Substitutions in a minibinder against an Acidobacteriota peptidase A2 domain-containing protein

A tyrosine on a strand of the target stood out in this site, where several segments of the binder gathered around it. The target was a peptidase A2 domain-containing protein from an Acidobacteriota bacterium, possibly represented by a single domain, and the binder had 63 residues. All structures and outcomes were computed rather than measured, with changes in binding inferred from how a structure prediction model rated each interface.

Target sequence: MKSFLAAGDMAYSLTFDRLIGYDNGRSGIEVDVELRLSDAQVGFKAKIDTGASFCIFSREYGERLGIKIEDGFLKSFLTPTGSFQAYGHWVTLVVDILEFDSQVFFSREEGFFPNVLGRQGWLDRIQLAIVDHKGSLFVSGVDDA

Starting binder sequence: KASIEFPSSSLTFEDDDGKEYKLDKGKSIELPSDKMKTYTFKDEKGNVLIFVSKKPGKIEPVN

Predicted starting complex, target first:
């Protein structure tokens, strides 16, 4: 792997806390997510989306945590093809070993919803790098000093 | 800990506004942390590294 660092050549590095592998043959970058609330937990895959303002997940996962979805903060989200509604709830969001108390949204409508990890609640809590040809996601947690 | 290494005596990269930067031999640079920002790095293999930073990312010489 590191054999290209021959004698005499200067090299540079970026260092992160964690390395997460992903299947780079898929149309998006998916990682395992676990949500926790009280004694309940649920796991699923979500796509990393740097263009999404929030983390938004299928209603089913909020219900499996024991959440009454409509008790949350209602918000409308615009998409290129229309809009949808989702409800915000505070949960523990876990990716790899990194844990965050985050407001995440669960879709109002039942049925399939593409799960996304977005800016508020996840990307704003980490620093990441993507080396797609290796299927490698490098991640560090960041906290305000 | 996990590290990405770039085999070059100089490093050129771009931010998400298309501004190019060149890192001189032997120097370190801290990537800004005042807002979420994406950087793209190029090497001879055409690798693209997307770096979203809220905390200063430090690019340092290895040798």
């Amino acid at each position: 792997m590191k054999s290209f660092l021959a004698a005499g050549d200067m090299a540079y590095s970026l260092t992160f806390d964690r390395l997460i592998g992903y299947d780079n043959g898929r149309s998006g970058i998916e990682v395992d997510v676990e949500l926790r609330l009280s004694d309940a937990q649920v796991g699923f895959k979500a796509k990393i989306d740097t263009g999404a303002s929030f983390c938004i997940f299928s209603r089913e996962y909020g219900e499996r945590l024991g959440i009454k979805i409509e008790d949350g903060f209602l918000k409308s989200f615009l998409t290129p093809t229309g809009s949808f509604q989702a409800y915000g709830h505070w949960v523990t969001l876990v990716v790899d070993i990194l844990e965050f108390d985050s407001q995440v949204f669960f879709s109002r409508e039942e049925g399939f919803f593409p799960n996304v990890l977005g800016r508020q609640g996840w990307l704003d809590r980490i620093q990441l790098a993507i080396v797609d040809h290796k299927g490698s996601l490098f991640v560090s947690g960041v906290d305000d000093a | 800990k996990a590290s990405i290494e770039f085999p070059s005596s100089s490093l050129t990269f771009e931010d998400d506004d298309g501004k190019e930067y060149k890192l001189d031999k032997g120097k370190s640079i801290e990537l800004p942390s005042d807002k979420m920002k994406t950087y793209t790095f190029k090497d001879e293999k055409g690798n693209v590294l997307i770096f979203v930073s809220k905390k200063p990312g430090k690019i340092e010489p290895v040798n």

In the starting model, binder residues 2 to 8 and 60 to 62 formed backbone hydrogen bonds with the target segment around that tyrosine, Tyr12. Binder residues 50 and 52 paired with a second target strand, at Ile130 and Leu128. Every substitution below was made in the binder, and each design was compared with the reference, the best design up to that point.

The first design changed lysine 1 to glutamine, phenylalanine 6 to tyrosine and asparagine 47 to arginine. Lys1 had formed a salt bridge with target Asp17, Phe6 had rested on target Tyr12 and Leu14, and Asn47 had lain against target His133. The design ranked far worse. It could not be placed reliably on the target, and the lost charge pair could not be separated from the other changes as a cause.

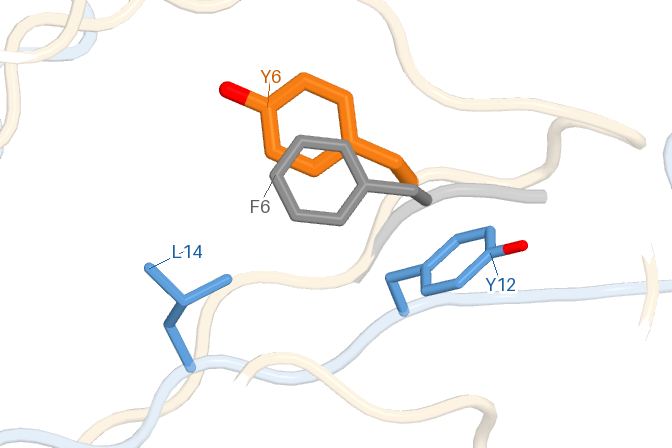
Phenylalanine 6 to tyrosine near target Tyr12 and Leu14, with the old side chain gray, the new one orange and target residues blue. Dashes in these pictures mark polar contacts in a single prediction; some don't hold up in repeat predictions, and the text doesn't count them.

The next design took lysine 25 to glutamate, methionine 36 to isoleucine and valine 52 to leucine. Lys25 had grazed target Met10 and Tyr12, Met36 had sat against target Arg119, Leu123 and Asp124, and Val52 had paired with target Leu128. The combination was predicted to be neutral. Glu25 reached target Met10, while both hydrophobic replacements kept the earlier contacts, which may explain the small effect.

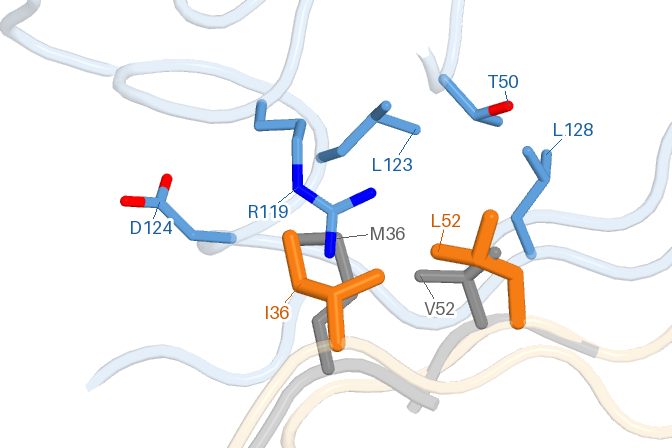
Methionine 36 to isoleucine and valine 52 to leucine, with target Thr50, Arg119, Leu123, Asp124 and Leu128.

Serine 3 to asparagine, asparagine 47 to serine and glutamate 60 to isoleucine were tested together. The original residues had engaged target Thr15, His133 and Ser13, respectively. This design was inferior by the score. The hydrogen bonds at positions 3 and 60 survived, but Ser47 left target His133 and only brushed Ile130, making it a plausible contributor.

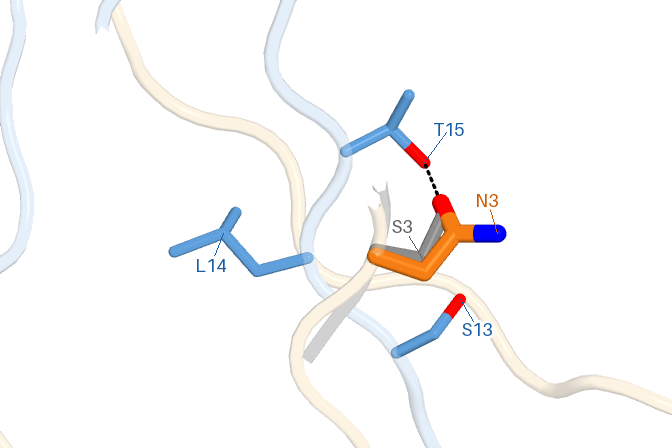
Serine 3 to asparagine beside target Ser13, Leu14 and Thr15.

Another design combined lysine 25 to glutamine with phenylalanine 51 to proline. Lys25 was peripheral, whereas Phe51 had leaned on target Phe16 and Gln127. The result was expected to be a much weaker binder, and no dependable binding geometry emerged. Proline lacks an amide hydrogen and fits strands poorly, so it probably disturbed the pairing on either side of position 51.

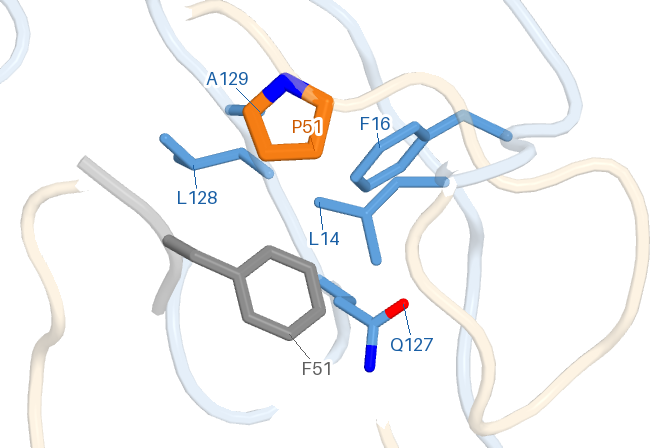
Phenylalanine 51 to proline, overlaid on the earlier design's pose, with target Leu14, Phe16, Gln127, Leu128 and Ala129.

Phenylalanine 6 to tyrosine was then made alone, altering the ring that lay on target Tyr12 and Leu14. It was predicted to be deleterious. The binder's placement was again uncertain, but the added hydroxyl may have been hard to accommodate in these largely nonpolar surroundings.

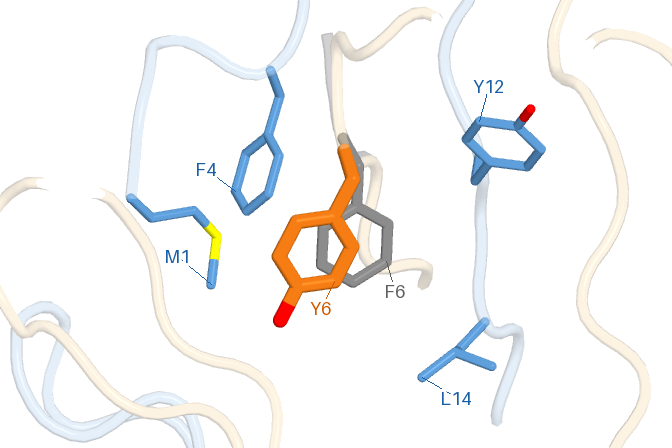
Phenylalanine 6 to tyrosine among target Met1, Phe4, Tyr12 and Leu14.

Phenylalanine 6 to isoleucine was paired with valine 52 to isoleucine, at positions whose backbones bonded to target Tyr12 and Leu128. The design ranked better and became the reference. Both backbone bonds remained. Ile6 gave up the ring's packing, but Ile52 added side-chain contact with target Leu128, and binder Ser9 met target Met10. Isoleucine favors strands, which may have helped at either position.

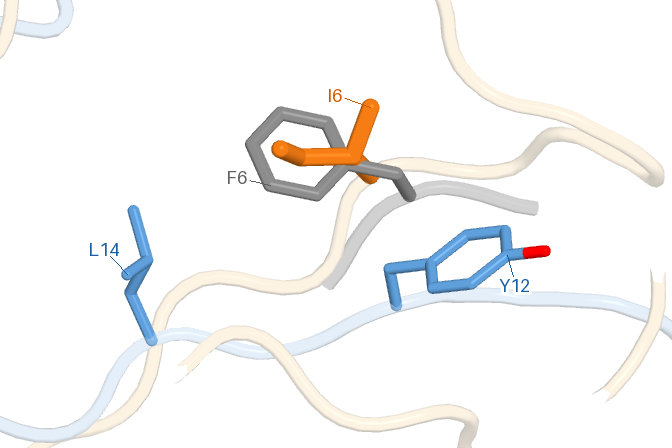
Phenylalanine 6 to isoleucine next to target Tyr12 and Leu14.

Asparagine 47 to serine was next combined with valine 62 to tyrosine. Asn47 had touched target His133, and Val62 had covered target Ala11, Tyr12 and Ser13. By the score, this design was far inferior. Ser47 lost target His133, Tyr62 lost Tyr12, and binder Leu49 came away from target Val131. Thinner packing at both places was a possible cause.

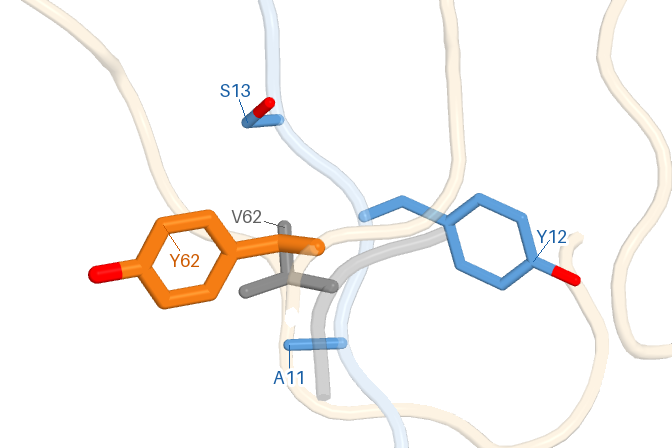
Valine 62 to tyrosine alongside target Ala11, Tyr12 and Ser13.

Glycine 57 to leucine added a side chain where the binder had only skimmed target Gln127. The substitution was predicted to be beneficial and was carried forward. Leu57 lay against target Leu14 and Phe16, while binder Phe51 shifted from target Phe16 and Gln127 to Leu14 and Ala129. The leucine probably filled space over a hydrophobic patch that glycine could not cover.

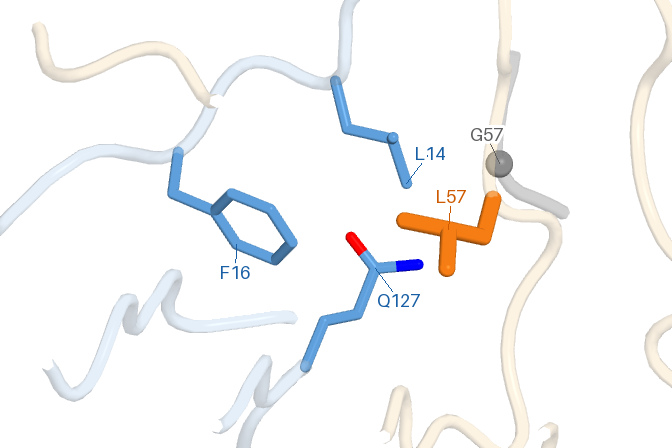
Glycine 57 to leucine with target Leu14, Phe16 and Gln127.

The following design changed isoleucine 6 back to phenylalanine, leucine 23 to tyrosine and methionine 36 to leucine. Ile6 and Leu23 had both contacted target Tyr12, the former through its backbone, and Met36 had touched target Arg119, Leu123 and Asp124. Expected to be a stronger binder, this design became the reference. Phe6 regained packing on target Tyr12, and Leu36 added a backbone hydrogen bond to target Arg119, although Tyr23 made no lasting contact. Binder Gly26 and Ile29 engaged target Tyr12 as Asp24 lost its bond there. Binder Ile52 reached target Leu123, and Leu57 left target Phe16. The gain could not be assigned to one substitution.

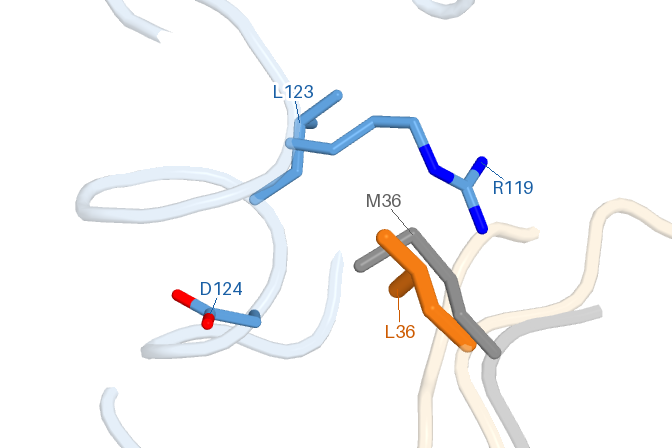
Methionine 36 to leucine against target Arg119, Leu123 and Asp124.

Lysine 25 to aspartate, asparagine 47 to lysine and leucine 49 to isoleucine followed. Asn47 had rested on target His133, while Lys25 had only glanced off target Tyr12 and Leu49 off target Ile130, Val131 and His133. The design ranked about the same and was not kept. Lys47 retained target His133 and Ile49 settled on Val131, a gain perhaps offset by contacts lost at binder Ser8, Ile50 and Leu57.

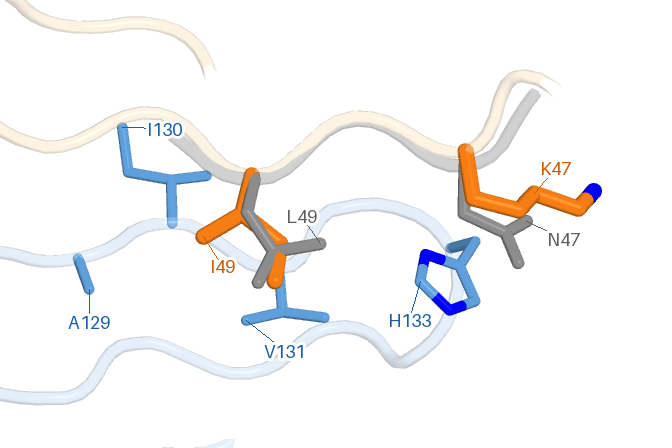
Leucine 49 to isoleucine and asparagine 47 to lysine, with target Ala129, Ile130, Val131 and His133.

Glutamate 5 to aspartate was tested with aspartate 24 to histidine. Glu5 had lain on target Ser13, and Asp24 had been marginally in touch with target Tyr12. The predicted effect was neutral. Asp5 hydrogen bonded to target Ser13, His24 had no persistent partner, and binder Ile4 lost target Phe16. These small exchanges apparently balanced.

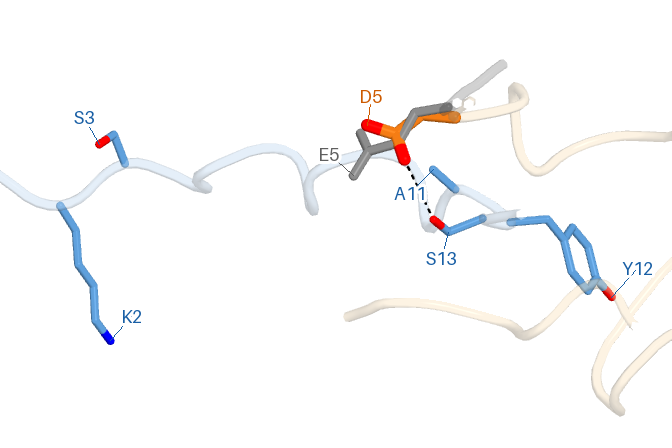
Glutamate 5 to aspartate near target Lys2, Ser3, Ala11, Tyr12 and Ser13.

Serine 3 to leucine, phenylalanine 51 to valine and proline 61 to methionine made up the next design. Ser3 had hydrogen bonded to target Thr15, Phe51 had covered target Leu14 and Ala129, and Pro61 had met target Tyr12. The design was comparable by the score and was set aside. Leu3 and Val51 made only faint contact, and hydrogen bonds from binder Ser8, Gly26 and Lys55 disappeared. Extra packing of Met61 on target Ala11, and of Phe6 on target Ser13 and Leu14, may have compensated.

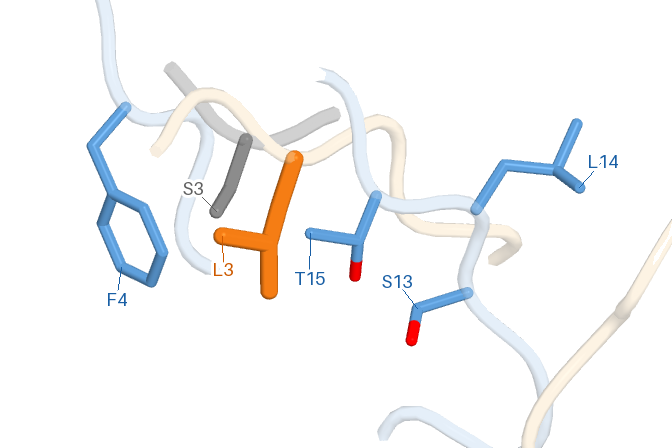
Serine 3 to leucine with target Phe4, Ser13, Leu14 and Thr15.

Isoleucine 4 to lysine, glutamate 5 to glycine and glutamate 60 to isoleucine were introduced together. Ile4 had nestled among target Phe16, Val131 and Phe138, and both glutamates had contacted target Ser13. The set was predicted to be strongly deleterious, and the model found no trustworthy arrangement for the complex. A charge in a hydrophobic cluster and a flexible glycine within a pairing strand were both plausible causes.

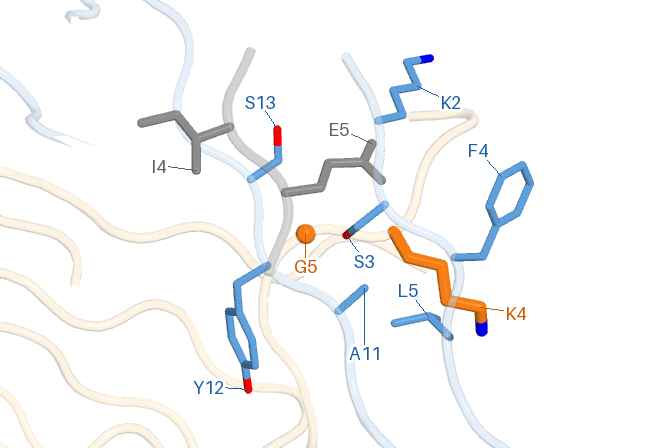
Isoleucine 4 to lysine and glutamate 5 to glycine, superimposed on the earlier design's pose, with target Lys2, Ser3, Phe4, Leu5, Ala11, Tyr12 and Ser13.

Asparagine 47 to serine was then tested alone, shortening the residue next to target His133. The design ranked far worse. Ser47 still touched target His133, so the contacts did not explain the drop. Serine may nonetheless have contributed to the poorer results of both earlier designs that carried it.

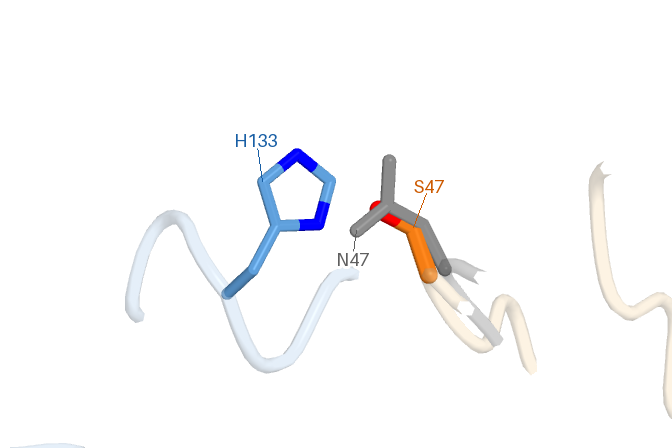
Asparagine 47 to serine beside target His133.

A further design changed leucine 36 to alanine, phenylalanine 51 to tyrosine and lysine 55 to leucine. Leu36 had engaged target Arg119, Leu123 and Asp124, Phe51 had touched target Leu14 and Ala129, and Lys55 had hydrogen bonded to target Gln127 and Val142. A much weaker binder was expected. Tyr51 gained a hydrogen bond to target Gln127, but Ala36 made no stable contact and Leu55 lost both bonds. Binder Ile50, Ile52 and Ser53 also shed contacts, suggesting a general loosening on this side.

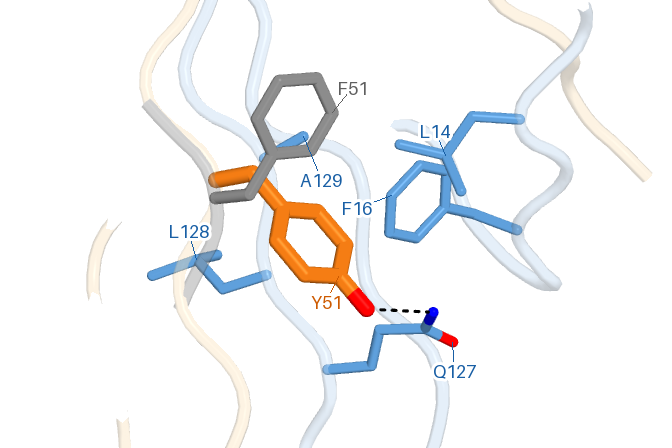
Phenylalanine 51 to tyrosine among target Leu14, Phe16, Gln127, Leu128 and Ala129.

Asparagine 47 to lysine and leucine 49 to isoleucine, both at positions near target His133, were retested with Lys25 unchanged. The pair was inferior by the score. Lys47 again touched target His133 and Ile49 touched Val131, which gave no reason for the decline. Asp25 may have offset a penalty in the earlier combination, though its slight contact did not show how.

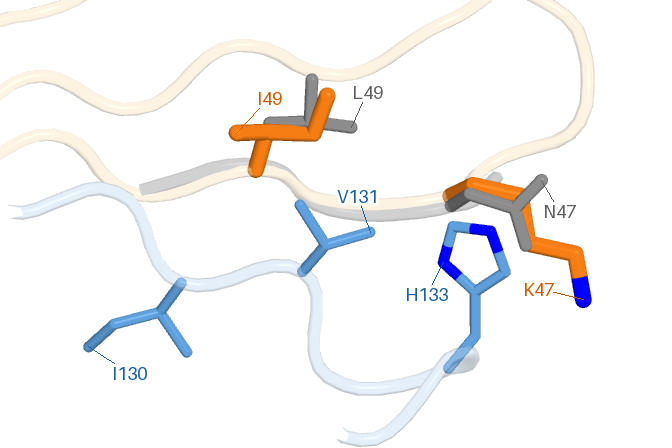
Leucine 49 to isoleucine and asparagine 47 to lysine, with target Ile130, Val131 and His133.

Leucine 36 to methionine was combined with asparagine 47 to methionine and leucine 57 to isoleucine. Leu36 had bonded to target Arg119, Asn47 had adjoined target His133, and Leu57 had spanned target Leu14 and Gln127. This design ranked far worse. Met47 kept its contact, but Met36 lost the hydrogen bond and Ile57 lost target Gln127. Binder Ile50 and Ile52 also packed less, and these losses perhaps outweighed new contacts at binder Ile4, Ser8 and Asp24.

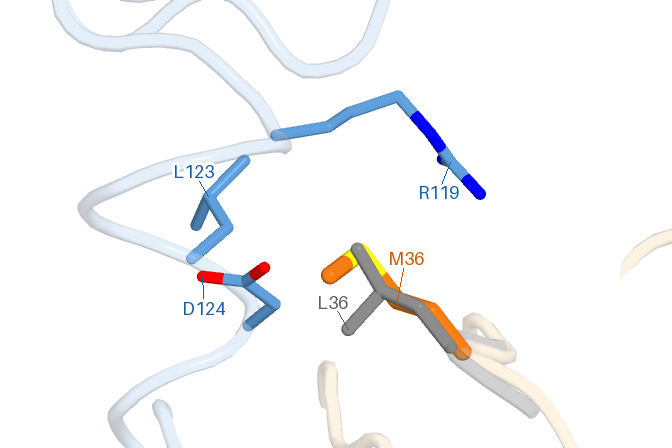
Leucine 36 to methionine near target Arg119, Leu123 and Asp124.

The best design overall carried leucine 23 to tyrosine, methionine 36 to leucine, valine 52 to isoleucine and glycine 57 to leucine, with Phe6 restored. It ranked far better than the starting binder, and its interface was predicted with confidence.

Final binder sequence: KASIEFPSSSLTFEDDDGKEYKYDKGKSIELPSDKLKTYTFKDEKGNVLIFISKKPLKIEPVN

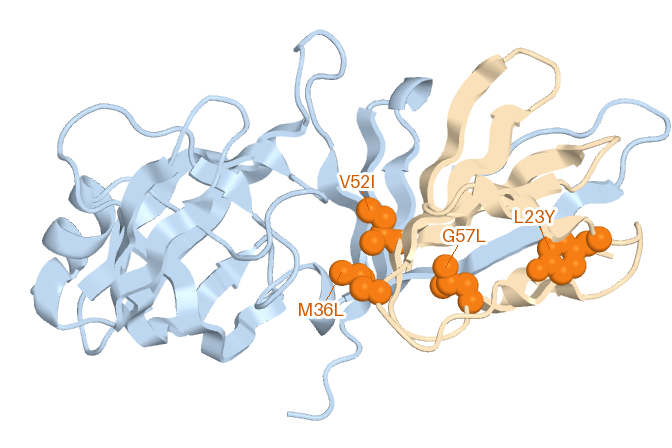
The final complex, with the target pale blue, the binder pale orange and side chains that differ from the start as orange spheres.

The predictions favored a binder that paired its backbone with target residues 10 to 16 and 128 to 130, and covered the adjoining nonpolar surface. In the binder, this meant a hydrophobic residue at position 4 against target Phe16, Val131 and Phe138, phenylalanine or isoleucine at 6 beside target Tyr12, and isoleucine at 52 against target Leu123 and Leu128. Leucine at 57, over target Leu14, was the one gain traced to a single substitution. The favored design also had leucine at 36 against target Arg119, Leu123 and Asp124, and lysine at 55 bonded to target Gln127 and Val142. Asparagine was preferred at 47, beside target His133, as no design that replaced it improved. Binder positions 3, 24, 25 and 61 appeared more tolerant.

The predictions most directly disfavored tyrosine at binder position 6 and serine at 47. On the weaker evidence of combined substitutions, they also argued against lysine at 4, glycine at 5, alanine at 36, proline at 51, leucine at 55 and tyrosine at 62.